The target is a DUF6869 domain-containing protein from Rhodanobacteraceae.

Target sequence: MNAASDIDIAKAWVVVHKAEMDSEVRDANFWAYMSLDELRESNLERYWKVINEIWRLDDSDLILSNLAAGPIEDLLVSAGNIFIERIEVNTKVDERFRVMLGMVWKDDMPDDIWERVERAS

Starting nanobody binder, numbered sequentially along the chain: EVQLVESGGGVVQPGGSLRLSCAASGSPISNFHLYWYRQAAGIERELIATIAITGGTDYVDSVKGRFTISRDNSENTMYLQMNSLRAEDTGLYYCAAFRYFLGVLLKYWGQGTLVTVSS

Folding the sequences together gives this model.
Amino acid sequence: MNAASDIDIAKAWVVVHKAEMDSEVRDANFWAYMSLDELRESNLERYWKVINEIWRLDDSDLILSNLAAGPIEDLLVSAGNIFIERIEVNTKVDERFRVMLGMVWKDDMPDDIWERVERAS
Amino acid sequence: EVQLVESGGGVVQPGGSLRLSCAASGSPISNFHLYWYRQAAGIERELIATIAITGGTDYVDSVKGRFTISRDNSENTMYLQMNSLRAEDTGLYYCAAFRYFLGVLLKYWGQGTLVTVSS
């Protein structure tokens, strides 16, 4: 489909989440889900950057709950040791990010990472 | 939980046609964005055709006008009609069904069906 920029992915990710179910707008922006998922597998630094573009564009409960349930949880499960310190910094400087972190489930997260998540949220 | 099974692959001469099928079980295909991918030897899997939930289709340039994606919700089956086949169309063809729900992209893949275009 595309070689979209980080900000383009983030914008489309917000749009697709806010679109009506089974709408043409949702269909036209569905690629954003696929692009972000591909970054998770191929480029964790871009993945992290796009996540941060998303919540800075839109910090509504809808967007934050979807970030927490998917991208943030997946990052902490698979690469928490790399990103936990960055997540801790974000929670100290932005209350909406801290609220979002409180929505994250432990799932398969290593115990030491989960303890830090609990402490920061 | 959703299973996808491709069929219809085989050996065909350049200029020939094949119709691939992707039969789904476990959930209605009407709930998914549906895709055909192909993988040639030594190359990463590439998306070649899409059909969205609302019915919109899209194709990569290399197959436009030659391939047609379609679906039959009553048979729970997606199709790829491939016409004017070329040697470069040789590869393993996968169907895929994707759905998004609350932070999670659910992805289901078939095991693939082989298409060989050779003289």

All structures and binding effects here are computed predictions, and experiments might show otherwise.

The first trial makes two swaps in the binder, D58M in CDR2 and Y100Q in CDR3. With both, the complex is predicted to be far less stable, so the starting design stays. Binder D58 only grazes target M1, whereas Y100 hydrogen-bonds to target H17 and N66 and rests against H17, F30 and Y33. The variant cannot be placed reliably, but losing the ring's nonpolar surface is a plausible cost.

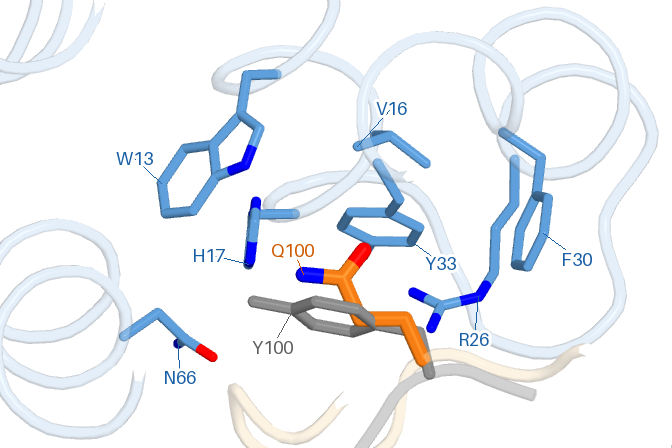
Y100Q overlaid on the earlier pose near target H17, F30, Y33 and N66, with the old side chain gray, the new one orange and target residues blue. Dashes in these pictures mark polar contacts in a single prediction; the text goes by what most predictions agree on, which may be fewer bonds.

The variant in trial 2 carries I53S in CDR2 and L102G in CDR3, and its predicted affinity falls below that of the start. Binder I53 brushes target D22 and D27, and binder L102 brushes N66 and A69. Such light contacts do not explain the loss, and the variant's position is uncertain.

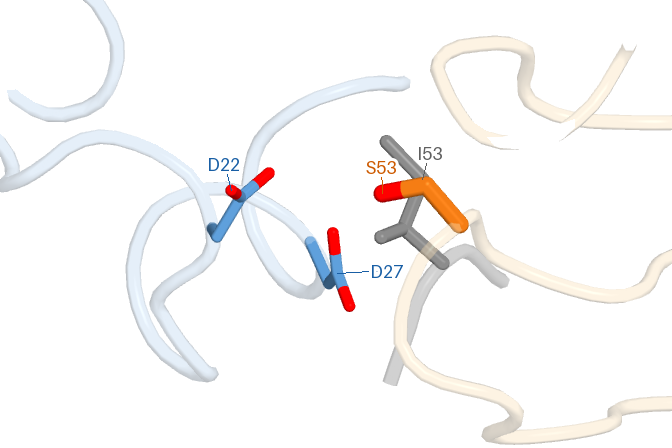
I53S beside target D22 and D27.

Trial 3 sets H33V in CDR1 and K107Q in CDR3 against the starting design, and the prediction is far worse. Binder H33 lies against target D27 and F30, while K107 forms salt bridges with target D37 and E41, close to the like-charged R40. No dependable pose emerges, and the missing ring, the missing charge or both may be responsible.

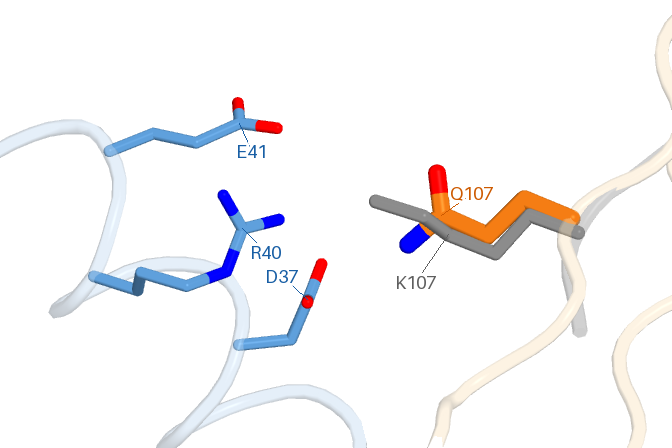
K107Q overlaid on the earlier pose, with target D37, R40 and E41.

Trial 4 introduces T54M in CDR2 and F98L in CDR3. Predicted affinity worsens. Binder T54 hydrogen-bonds to target D27 through both backbone and side chain, and F98 covers target F30 and M34. Methionine lacks the hydroxyl and leucine the flat ring, so either could matter, though the new contacts are unresolved.

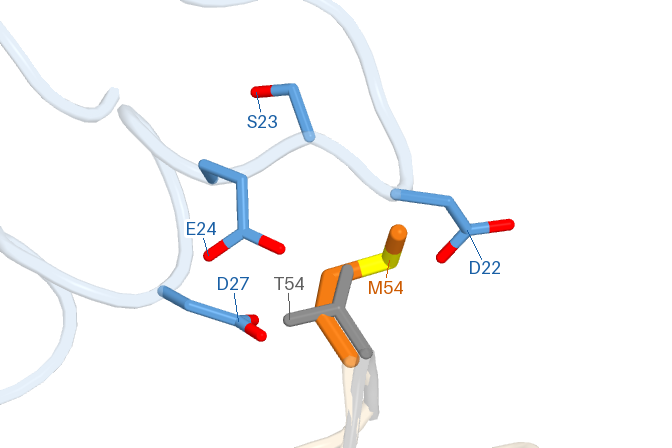
T54M with target D22, S23, E24 and D27.

Taken on its own in trial 5, A52V in CDR2 is predicted to disfavor binding. The binder's small alanine sits against target D27. A branched side chain may be harder to fit in this version of the binder, but there is no reliable pose to confirm it.

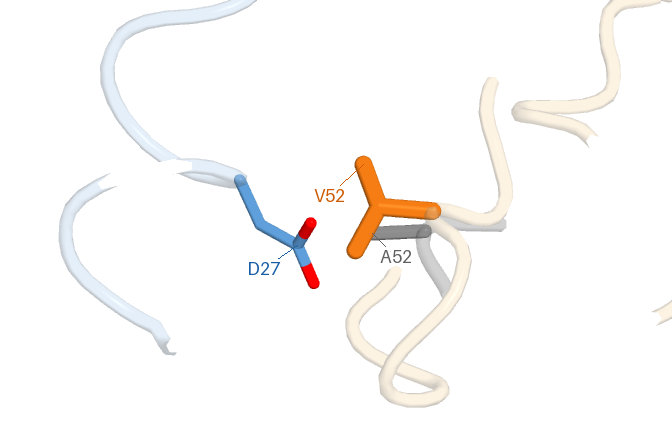
A52V next to target D27.

If the binder acquires H33M and A52N, as in trial 6, the complex is expected to be much less stable. Both original residues touch target D27, and H33 also meets target F30. The variant has no well-defined placement; trading a ring for a flexible chain while enlarging its neighbor may spoil the fit. The start remains the best design so far.

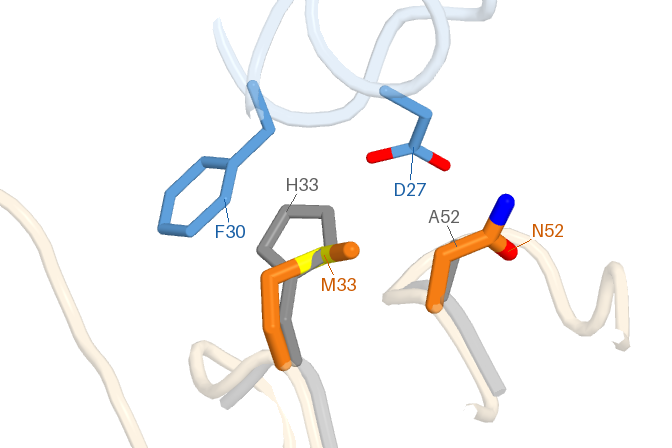
H33M and A52N with target D27 and F30.

The variant in trial 7 carries H33Y alone, and its predicted affinity rises. The binder's new tyrosine keeps the contacts with target D27 and F30 and adds a hydrogen bond to D27. A longer aromatic side chain with a terminal hydroxyl probably suits this pairing of a ring and a carboxylate. Elsewhere, binder I53 settles against target D22, and binder Y100 loses its packing with F30. H33Y is carried forward.

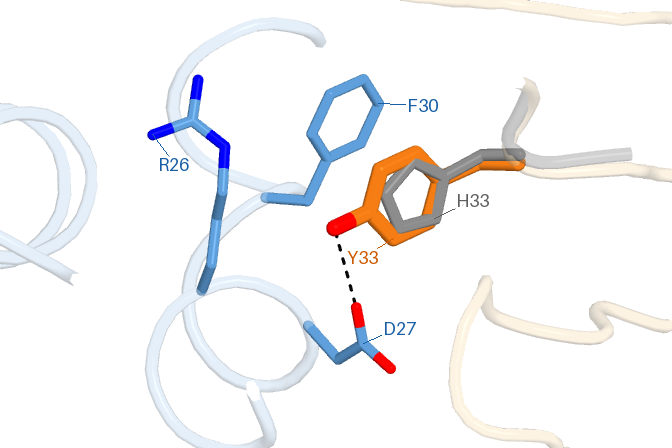
H33Y with target R26, D27 and F30.

Trial 8 tests two CDR3 swaps, Y100H and G103Y, against the best design so far, and they are predicted to be worse. Binder H100 still touches target Y33 but loses the contacts with H17 and N66. Binder Y103 leans on target N66 and A69, without the backbone hydrogen bond that glycine makes to N66. That lost bond, or a less hydrophobic residue at 100, may account for the decline. Neither swap is kept.

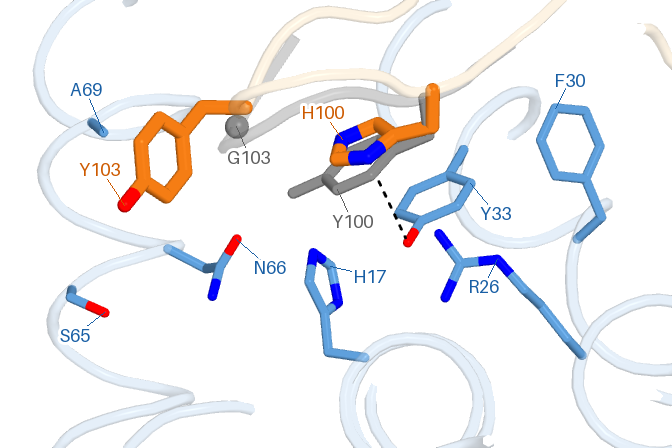
Y100H and G103Y among target H17, F30, Y33, N66 and A69.

Trial 9 introduces Y35E in CDR1. Predicted affinity worsens sharply, and the swap is dropped. Binder Y35 lies against target M34, a nonpolar side chain on a helix. Although the variant cannot be positioned with confidence, a likely reason is that glutamate removes this packing and brings negative charge toward an already acidic surface.

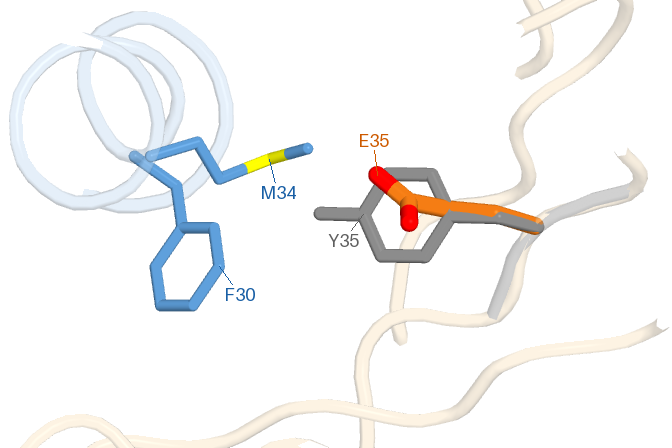
Y35E overlaid on the earlier pose, with target F30 and M34.

Taken together in trial 10, A52V and the CDR3 swap V104R are predicted to favor binding. Binder V52 touches target D27, as alanine does. Binder V104 has no lasting contact, but arginine forms salt bridges with target E73 and D74 and a hydrogen bond to the backbone of A69. Since A52V alone is unfavorable in trial 5, arginine is the likelier source of the gain, although that earlier test lacks H33Y. Both swaps are carried forward.

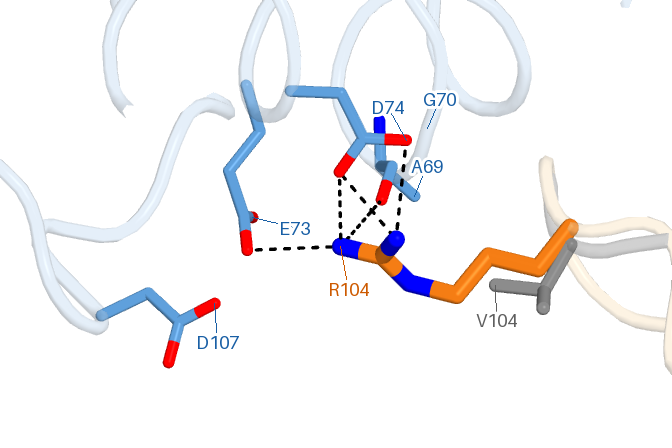
V104R with target A69, G70, E73, D74 and D107.

When the binder acquires N31S in CDR1 and Y100I in trial 11, the complex is predicted to be more stable. Binder position 31 makes no consistent contact before or after. Isoleucine at 100 gives up the hydrogen bonds to target H17 and N66 but fits against target F30 and Y33, and binder T54 gains contact with E24. Hydrophobic fit may therefore matter more at 100 than hydrogen bonding, though neither swap is tested alone. Both join the best design so far.

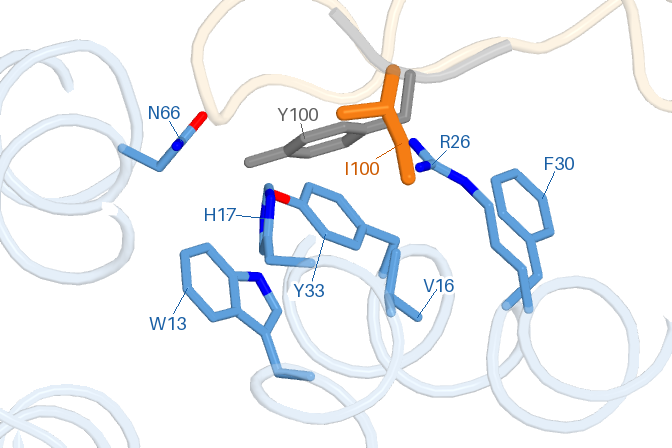
Y100I among target W13, H17, F30, Y33 and N66.

The variant in trial 12 carries G56S in CDR2 and L102P in CDR3, and its predicted affinity falls far below that of the best design so far. Binder position 56 has no regular target partner in either form, and position 102 still skims target N66 and A69, losing only a faint touch on G70. These contacts do not explain so large a drop. Removing a glycine or adding a proline may restrict the shapes the loops can take.

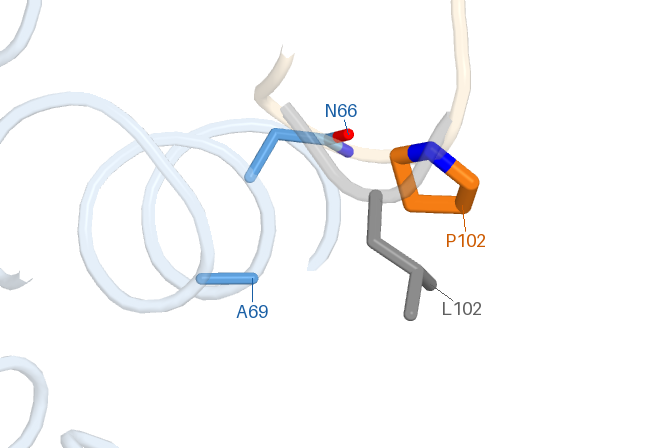
L102P beside target N66 and A69.

Trial 13 sets R104G and L105D, both in CDR3, against the trial 11 design, and the prediction is much worse. In that design, binder R104 pairs with target E73, D74 and D107, while L105 nestles among target F30, Y33, M34 and D37. The variant yields no trustworthy pose. Glycine cannot form the salt bridges, and aspartate would presumably place a charge on a hydrophobic patch, next to the like-charged D37.

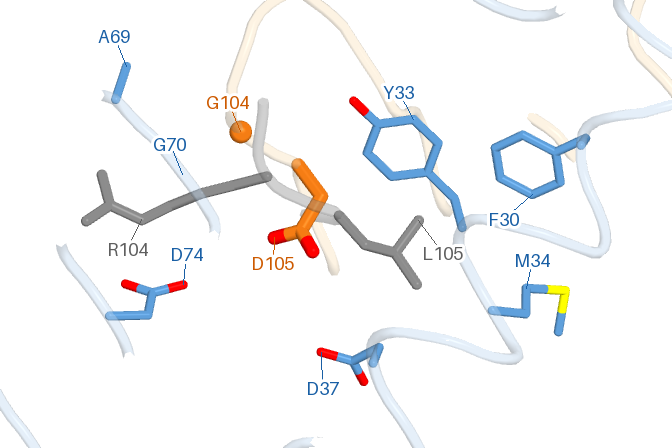
R104G and L105D overlaid on the earlier pose, with target F30, Y33, M34, D37, A69 and D74.

Trial 14 introduces Y33N and R104N into the binder. Predicted affinity worsens greatly. Binder N33 touches target F30 but no longer engages D27, and binder T54 also loses its packing with D27. Binder N104 keeps the hydrogen bond to the backbone of target A69 but makes no salt bridges. These short, neutral side chains appear to preserve too little of either interaction.

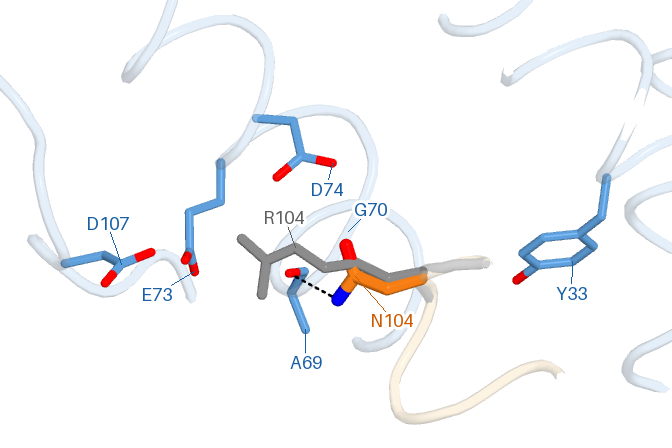
R104N with target A69, E73, D74 and D107.

Taken as a pair in trial 15, the binder swaps Y33H and R104L are predicted to disfavor binding strongly. Here histidine keeps tyrosine's contacts, including the hydrogen bond to target D27, so that bond is not unique to tyrosine. Leucine rests on target G70 and forms none of arginine's polar interactions. The lost charge probably matters, though trial 7 suggests that returning to histidine also has a cost.

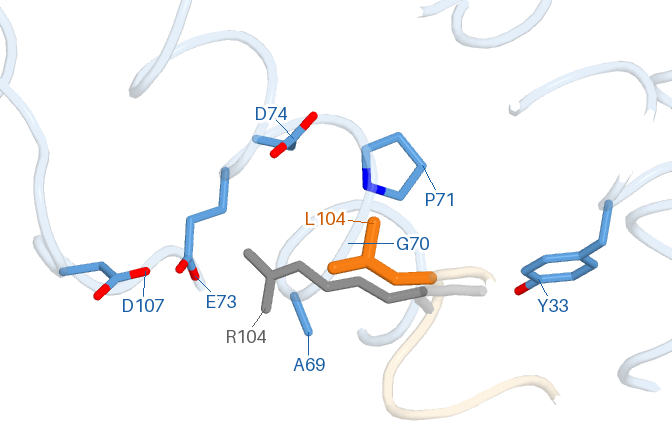
R104L with target G70, P71, E73, D74 and D107.

If the binder instead acquires I100Y and R104V, as in trial 16, the complex is expected to be less stable than with the best design so far. Tyrosine recovers its hydrogen bonds to target H17 and N66 but lacks isoleucine's contact with F30, and binder T54 loses its packing with E24. Valine only grazes target A69. The restored hydrogen bonds apparently cannot make up for the lost salt bridges and packing.

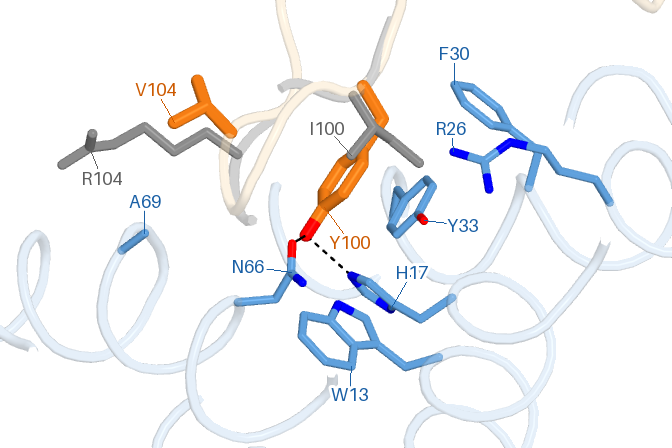
I100Y and R104V with target H17, F30, Y33, N66 and A69.

The best design overall is that of trial 11. It carries N31S, H33Y, A52V, Y100I and V104R, and it is predicted to bind far better than the start, with a confidently modelled interface.

Final sequence: EVQLVESGGGVVQPGGSLRLSCAASGSPISSFYLYWYRQAAGIERELIATIVITGGTDYVDSVKGRFTISRDNSENTMYLQMNSLRAEDTGLYYCAAFRIFLGRLLKYWGQGTLVTVSS

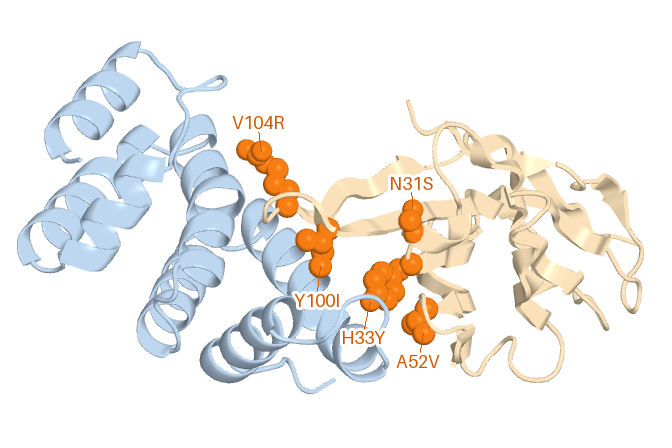
The whole final complex, with the target pale blue, the binder pale orange and the side chains that differ from the start as orange spheres.

The predictions favor a binder that covers the target's helical patch of F30, Y33 and M34 with aromatic and aliphatic side chains. Binder Y35, F98, I100 and L105 fill this role. Beside that patch, target D27 takes hydrogen bonds from binder Y33 and T54, and tyrosine is preferred to histidine at binder position 33. Binder G103 adds a backbone hydrogen bond to target N66.

The target's other acidic residues are best met with long, positively charged side chains: binder R104 for E73, D74 and D107, and binder K107 for D37. Most of these preferences are inferred from paired swaps, and binder S31 and V52 show no benefit of their own.

The predictions disfavor variants that put acidic residues at binder positions 35 or 105, lose the ring at 33 or 98, place glutamine or histidine at 100, or remove the positive charge at 104 or 107. Glycine or proline at 102 also calls for caution, even though that position makes little contact with the target.